Q: The target is a bacterial ubiquitin-like domain-containing protein: MADKNVTLVLPSGGTRNAEVPDDVPVKELMPELATTLELPTAGPDGRPVSYRMDSKALGRELQEDETLESAGVPEDDRLMLTADITAG

The starting minibinder is: SEEEKERLRTYYRIFIKRYKRLKKSGTILSPDYEKAYNFVAKYGENLILKNPELMREAIRLMRKYLLPIRIPPQ

Backbone model:
Amino acid sequence: MADKNVTLVLPSGGTRNAEVPDDVPVKELMPELATTLELPTAGPDGRPVSYRMDSKALGRELQEDETLESAGVPEDDRLMLTADITAG
Amino acid sequence: SEEEKERLRTYYRIFIKRYKRLKKSGTILSPDYEKAYNFVAKYGENLILKNPELMREAIRLMRKYLLPIRIPPQ
């Protein structure tokens, strides 16, 4: 069973409905989401891209060690995926 | 590799807990999922942590089932 229904807001501005586990830390979840969504691994300038996840309901970025459940992300929340263009 | 050990501890706890929850709910799990559970449950967390080869295999097996992401086609 999927654990939580959310709306993923992609960096492009598009949205996708998703069912994601809510008991796995963001640091493990985010890379799998990026892979599943086929998000770019390089920005327009060719630099590596990583992604942050912000919860609309909570009004903040989710921390790496949080799970959706421990952070209190509600069902049907909008999770914004933003490219973090930190030179790496 | 302390980082790998922490990942194993995290994965193992979630994997066992979720497996039990799914079985209680009556969910039918694939034969490969059942094999993954039997593998990690056979040895247990402590034995897996002491054997790097076993740890890498356990992480690989559990990871497949820990992160079930479903994104419906558009």
């Amino acid at each position: 069973m999927a654990d939580k229904n959310v709306t993923l807001v992609l960096p492009s501005g598009g949205t996708r409905n998703a069912e994601v586990p809510d008991d796995v830390p963001v640091k493990e979840l985010m890379p799998e989401l990026a892979t599943t969504l086929e998000l770019p691994t390089a920005g327009p300038d060719g630099r590596p891209v990583s992604y942050r996840m912000d919860s609309k309901a909570l009004g903040r970025e989710l921390q790496e060690d949080e799970t959706l459940e421990s952070a209190g992300v509600p069902e049907d929340d909008r999770l914004m995926l933003t490219a973090d263009i930190t030179a790496g | 590799s302390e980082e790998e050990k922490e990942r194993l501890r995290t994965y193992y706890r979630i994997f066992i807990k979720r497996y039990k929850r799914l079985k209680k709910s009556g969910t039918i799990l694939s034969p490969d999922y059942e094999k993954a559970y039997n593998f990690v449950a056979k040895y247990g967390e402590n034995l897996i942590l002491k054997n790097p080869e076993l740890m890498r295999e356990a992480i690989r097996l559990m990871r497949k089932y820990l992160l079930p992401i479903r994104i419906p086609p558009q």

A: None of these binders has been made or tested, so every structure and outcome is a prediction.

Q: With L to I at position 67 and Q to Y at position 74, does the binder retain less affinity?

A: Yes, it is predicted to retain less. Originally, binder L67 rests against target V24, L29 and E32, and Q74 against target R16. The mutant has no reliable placement, so contacts cannot explain the decline.

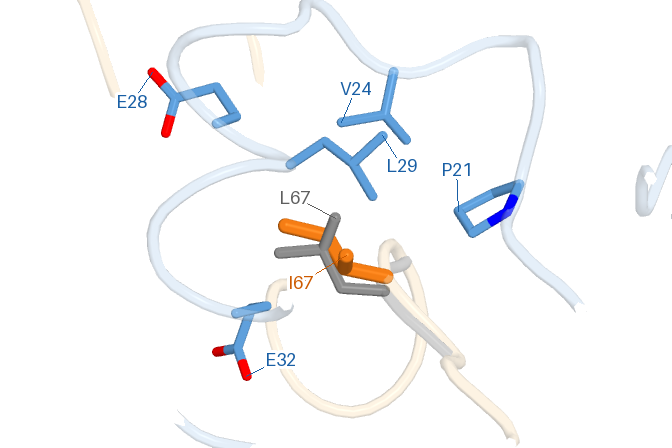
L to I at position 67 near target V24, L29 and E32, with the old side chain gray, the new orange and the target blue. In every panel, a dashed line is a polar contact in that particular model; only those that persist from model to model count as bonds in the text.

Q: Are I to V at position 14 and E to A at position 53 worth keeping?

A: Yes, predicted binding improves, making this the running best. In the binder's first helix, I14 touches target D23, V24 and P25, while the smaller valine reaches only D23. Position 53 has no stable contact either way, leaving the gain unexplained.

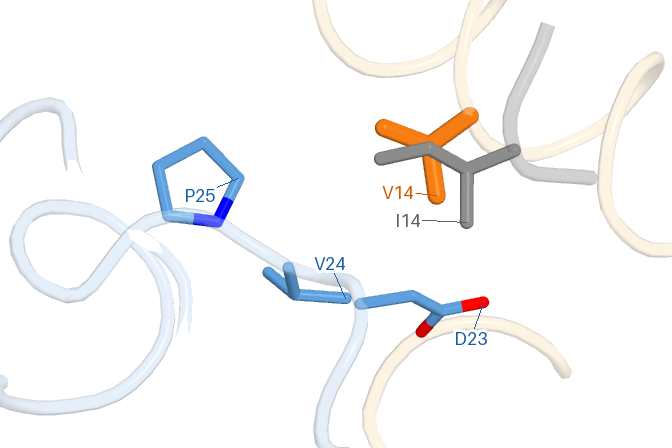
I to V at position 14 beside target D23, V24 and P25.

Q: Are P to N at position 68 and P to L at position 72 an improvement?

A: Yes, a predicted improvement, and both carry forward. Binder position 68 leaves target M1 and grazes E19 and P21. Binder L72 keeps the backbone hydrogen bond to target R16, adds one to N17's backbone, and lies along N17, A18 and E19. Unlike proline, leucine has a backbone NH, which may help it pair with this strand.

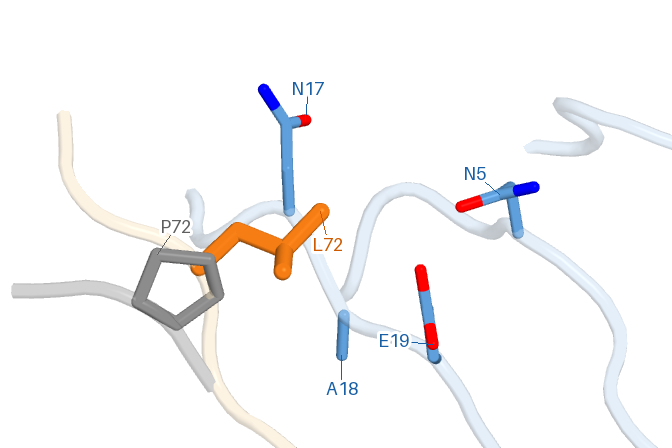
P to L at position 72 beside target N17, A18 and E19.

Q: Do R to K at position 18 and I to Q at position 69 make a better binder?

A: No, a far poorer one is predicted, with no dependable pose. Binder R18 normally forms a salt bridge with target D23, while I69 nestles against target L29, E32 and L33. Polar glutamine plausibly suits those leucines badly, though lysine may share the blame.

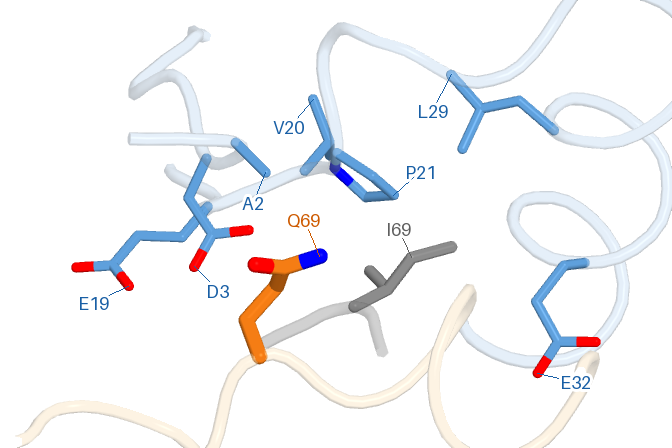
I to Q at position 69, overlaid on the earlier pose near target V20, L29 and E32.

Q: Are V to S at position 14 and R to V at position 70 bad news?

A: Yes, very bad news for predicted binding. Binder S14 replaces packing on target D23 with a hydrogen bond to its backbone. Binder V70 keeps the backbone pairing with target E19 but loses arginine's salt bridge and packing there, suggesting that the side chain matters too.

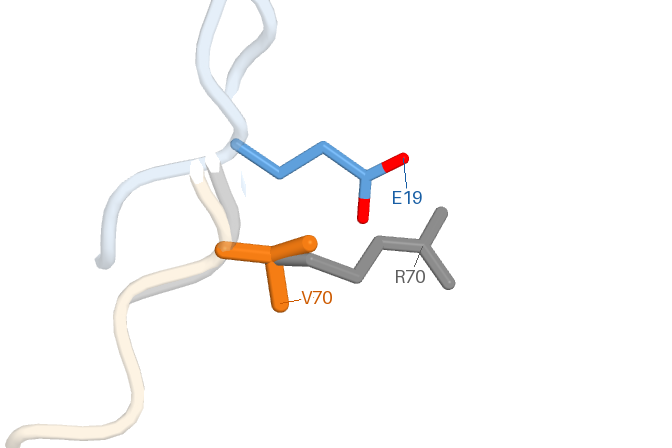
R to V at position 70 beside target E19.

Q: Would R to E at position 21 and L to I at position 67 hurt?

A: Yes, they are predicted to hurt greatly. Binder E21 loses the salt bridge to target D23, and the two acids may repel. Binder I67 still touches target V24 and E32 and adds E28, so the charge reversal looks the likelier culprit.

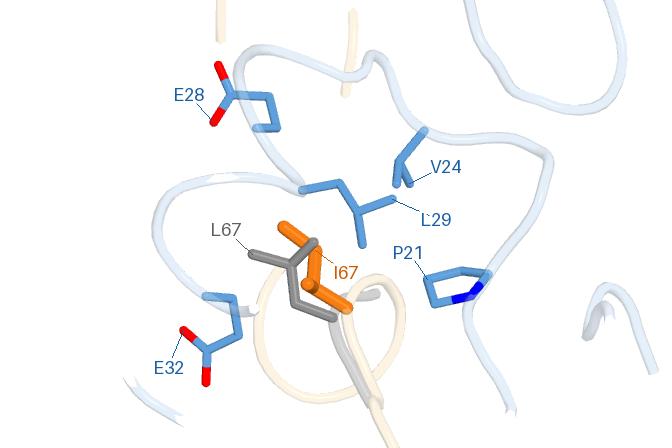
L to I at position 67 near target V24, E28 and E32.

Q: Is less affinity retained with V to T at position 14, R to K at positions 18 and 21, and R to V at position 63?

A: Yes, far less is predicted. In the running best, V14, R18 and R21 converge on target D23, and binder R63 pairs with target E32. Lysine is shorter than arginine and valine is uncharged, but an uncertain pose leaves the cause open.

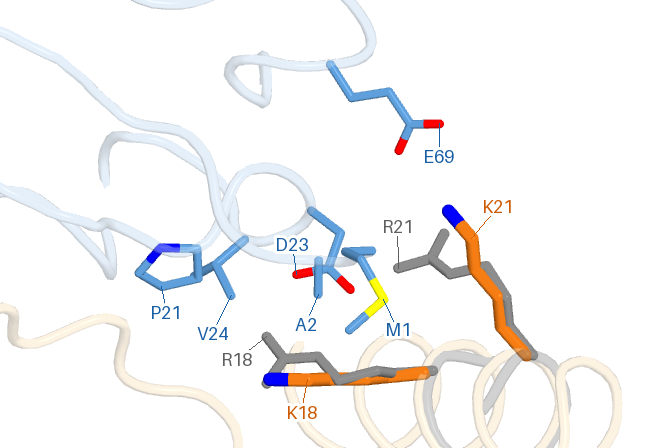
R to K at positions 18 and 21, overlaid on the earlier pose near target A2 and D23.

Q: Would N to Y at position 68 and Q to W at position 74 be worth adopting?

A: No, predicted binding declines. Binder position 68 still only brushes target E19 and P21. Binder W74 trades glutamine's hydrogen bond to target T15 and packing on R16 for a backbone hydrogen bond to N17, apparently a poor exchange.

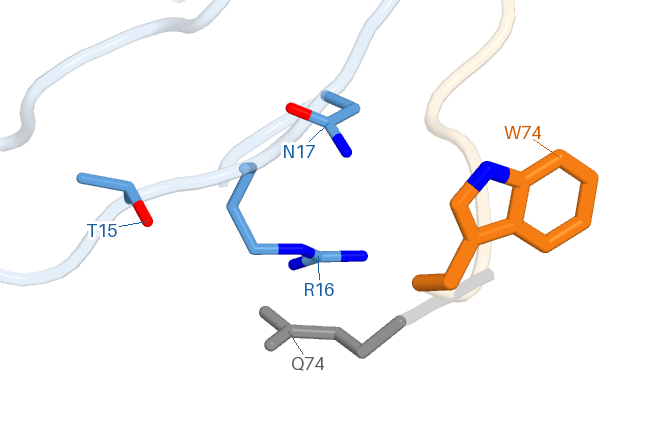
Q to W at position 74 beside target T15, R16 and N17.

Q: Do Y to H at position 11 and L to Y at position 66 improve on the running best?

A: No, they are a large predicted step backward. Both new residues hydrogen-bond to target E28, and Y66 leans on target V24 and E28, but H11 loses tyrosine's packing. The salt bridges from binder R7 and R63 to target E28 and E32 also vanish, perhaps outweighing the additions.

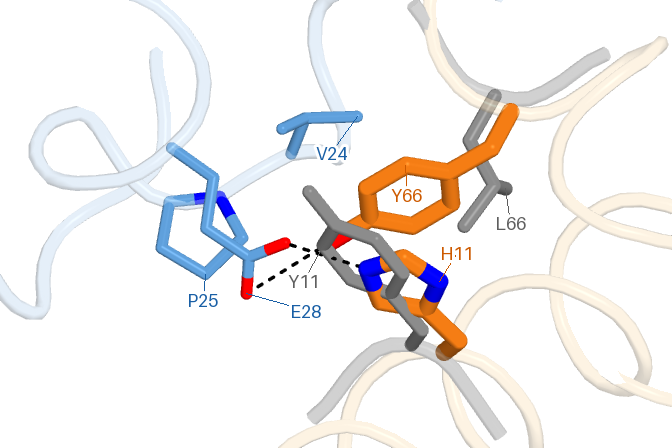
Y to H at position 11 and L to Y at position 66 near target V24, P25 and E28.

Q: Is the design with R to Y at position 7 and N to W at position 68 a better binder?

A: No, it is modelled as much poorer. Binder W68 reaches target M1, but Y7 merely skims target E28, where arginine forms a salt bridge. Binder Y11's hydrogen bond and R63's salt bridge also go, probably weakening the hold on the target's acidic helix.

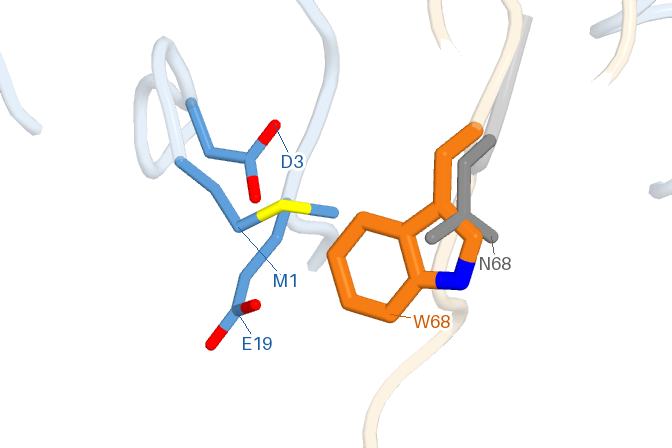
N to W at position 68 near target M1, D3 and E19.

Q: Are R to Y at position 63 and L to W at position 66 bad news?

A: Yes, predicted binding falls sharply. Tyrosine lacks the charge that pairs binder R63 with target E32, and tryptophan adds bulk where L66 grazes target P21 and V24. Without a trustworthy pose, either explanation is tentative.

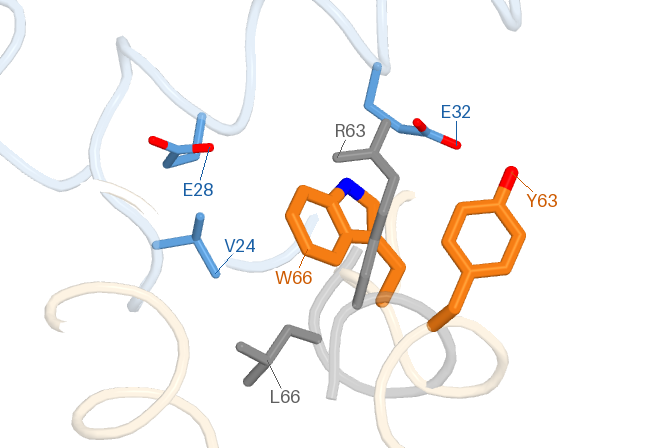
R to Y at position 63 and L to W at position 66, overlaid on the earlier pose near target V24, E28 and E32.

Q: Would L to F at position 67 and L to N at position 72 hurt?

A: Yes, they are predicted to hurt. Binder F67 adds contact with target E28 and L29, but binder I69 loses L29, hinting at competition for space. Binder N72 stays paired with target N17 while losing R16, A18 and E19.

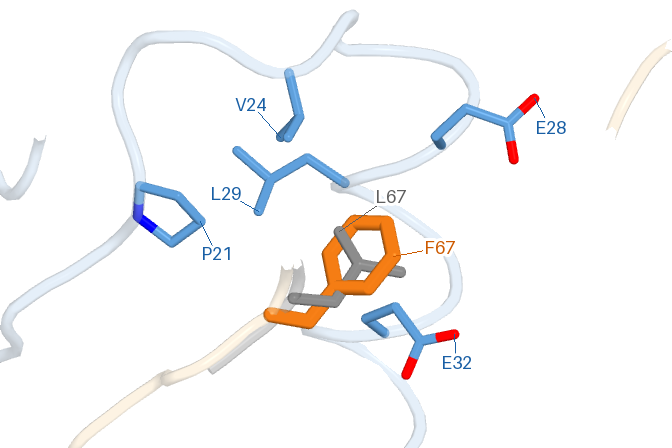
L to F at position 67 near target V24, E28, L29 and E32.

Q: Do Y to M at position 11 and Q to R at position 74 leave less affinity?

A: Yes, less is expected. Binder M11, lacking tyrosine's ring and hydroxyl, hardly meets target E28. Binder R74 gives up target T15 and R16, possibly because the two arginines repel.

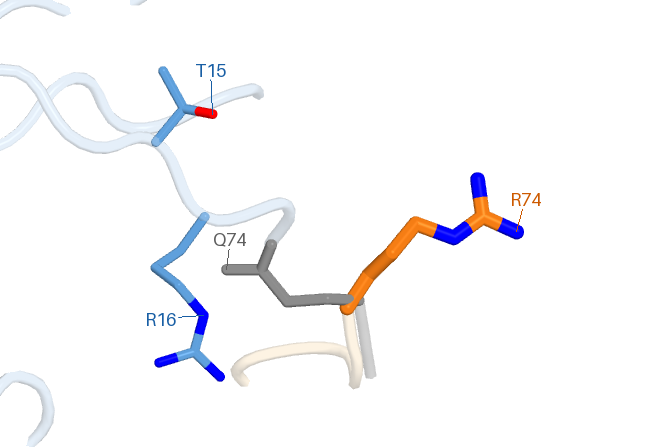
Q to R at position 74 near target T15 and R16.

Q: Are R to L at position 7 and K to E at position 64 worth keeping?

A: No, computed binding declines. Binder L7 cannot keep the salt bridge to target E28. Position 64 makes no lasting contact either way, though extra negative charge may suit this acidic target poorly.

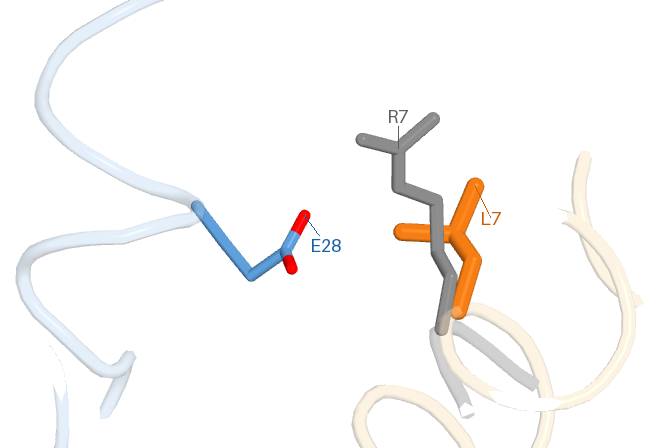
R to L at position 7 beside target E28.

Q: Are L to K at position 67 and L to I at position 72 an improvement?

A: No, they are a major predicted setback. Binder K67 gains a salt bridge and hydrogen bond with target E28 but leaves V24. Binder I72 keeps its strand contacts except target R16, and binder I71 loses target L37. The new polar bonds may not repay the lost hydrophobic contacts.

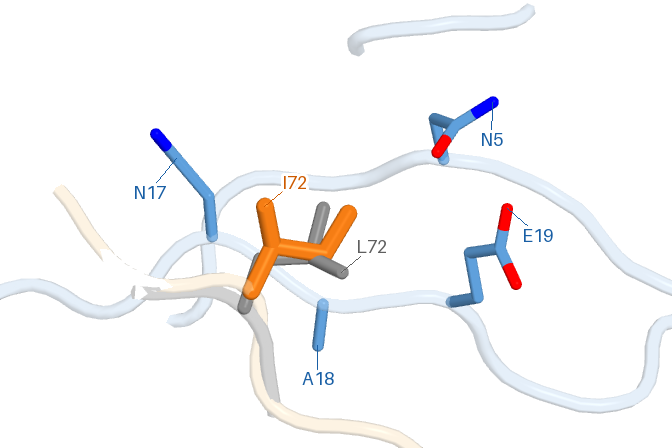
L to I at position 72 beside target N17, A18 and E19.

Q: Do K to A at position 35, I to L at position 48, M to R at position 55 and Y to I at position 65 make a better binder?

A: Yes, it is predicted to bind better and becomes the running best. None of these positions steadily touches the target, before or after, although binder L67 regains target L29. The benefit may be indirect, through the binder's helices, and no single mutation can be credited.

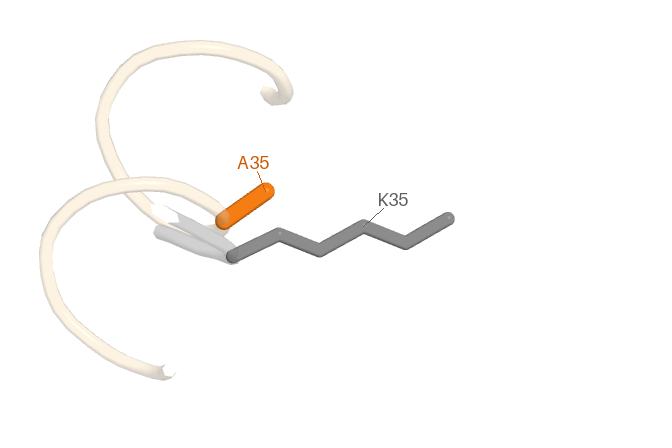
K to A at position 35, with no target residue close enough to draw.

Q: Are R to G at position 70 and L to P at position 72 bad news?

A: Yes, modelled binding weakens. Binder G70 keeps only the backbone bond to target E19. Binder P72 hydrogen-bonds to target R16 but loses the N17 pairing and strand packing, consistent with proline's missing NH.

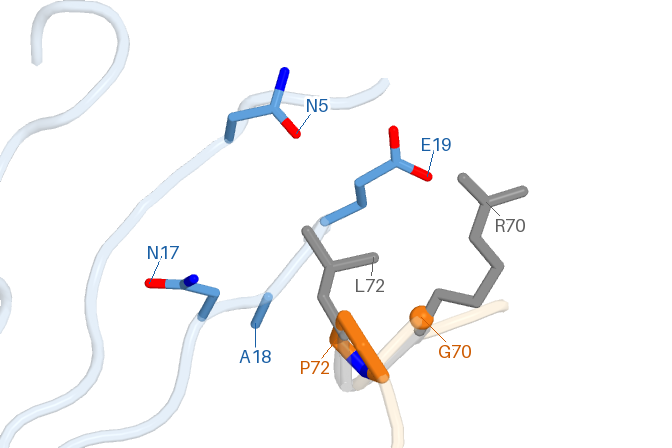
R to G at position 70 and L to P at position 72 beside target N17, A18 and E19.

Q: Would L to D at position 67 and I to L at position 69 hurt?

A: Yes, they are predicted to hurt badly, leaving no clear pose. Both original residues contact target L29 and E32. Aspartate probably clashes with this greasy, acid-edged patch, and leucine's different branching could also matter.

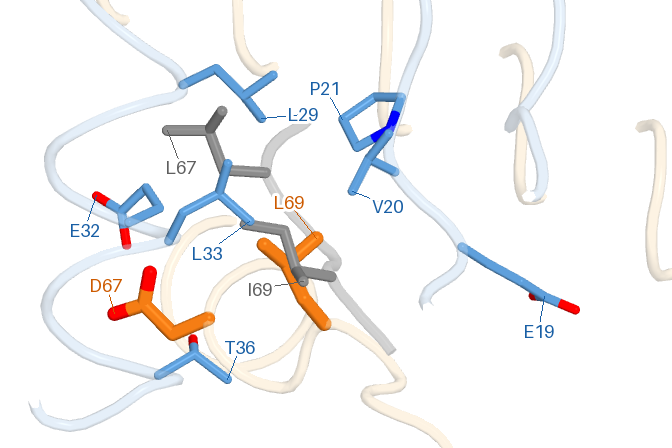
L to D at position 67 and I to L at position 69, overlaid on the earlier pose near target L29, E32 and L33.

Q: Is less affinity retained with L to R at position 67 and I to E at position 71?

A: Yes, far less is predicted, and the placement is uncertain. Binder L67 covers target V24 and L29, while I71 meets target R16, T36 and L37. Burying charges on these largely nonpolar surfaces is probably costly.

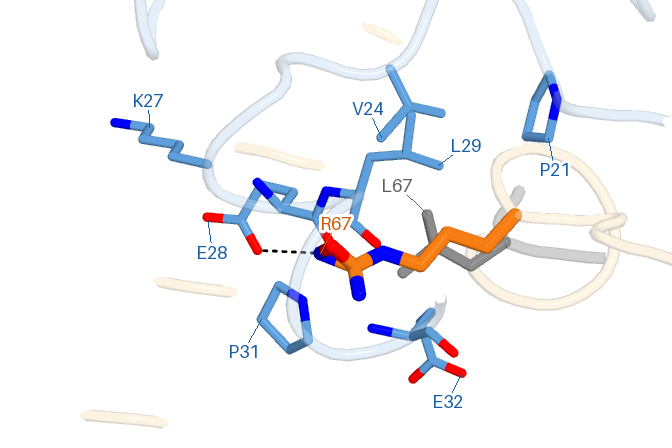
L to R at position 67 near target V24, E28, L29 and E32.

Q: Which design is best overall?

A: The one carrying V14, A35, L48, A53, R55, I65, N68 and L72. It has a confidently modelled interface and is predicted to bind far better than the start.

Its sequence is: SEEEKERLRTYYRVFIKRYKRLKKSGTILSPDYEAAYNFVAKYGENLLLKNPALRREAIRLMRKILLNIRILPQ

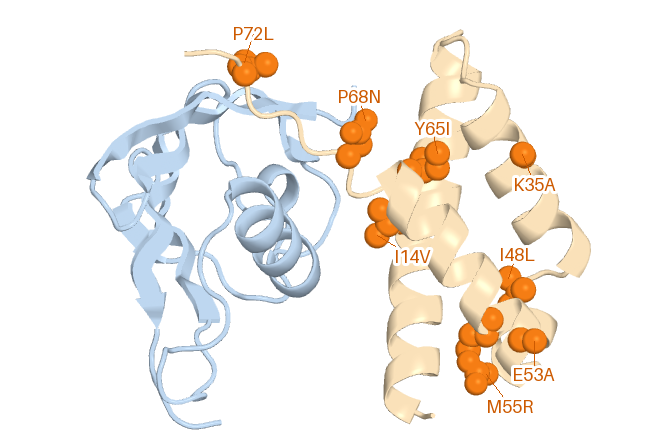
The final complex, with the target pale blue, the binder pale orange and the changed side chains as orange spheres.

Q: What does this target want from a binder?

A: Because the mutations come in groups, individual preferences are inferences. In the binder's first helix, the predictions favor R7 and Y11 facing target E28, and R18, R21 and a compact, nonpolar V14 around target D23.

In the binder's tail, they favor aliphatic L67, I69 and I71 over target V24, L29, L33 and L37. Binder R70 and L72 pair backbones with target E19 and N17, with arginine adding a salt bridge and leucine adding packing. Glutamine remains preferred at binder position 74.

The predictions argue against polar or charged replacements for the hydrophobic residues of the tail, proline at 72, removing interface arginines, and adding bulky aromatics at 66 to 68.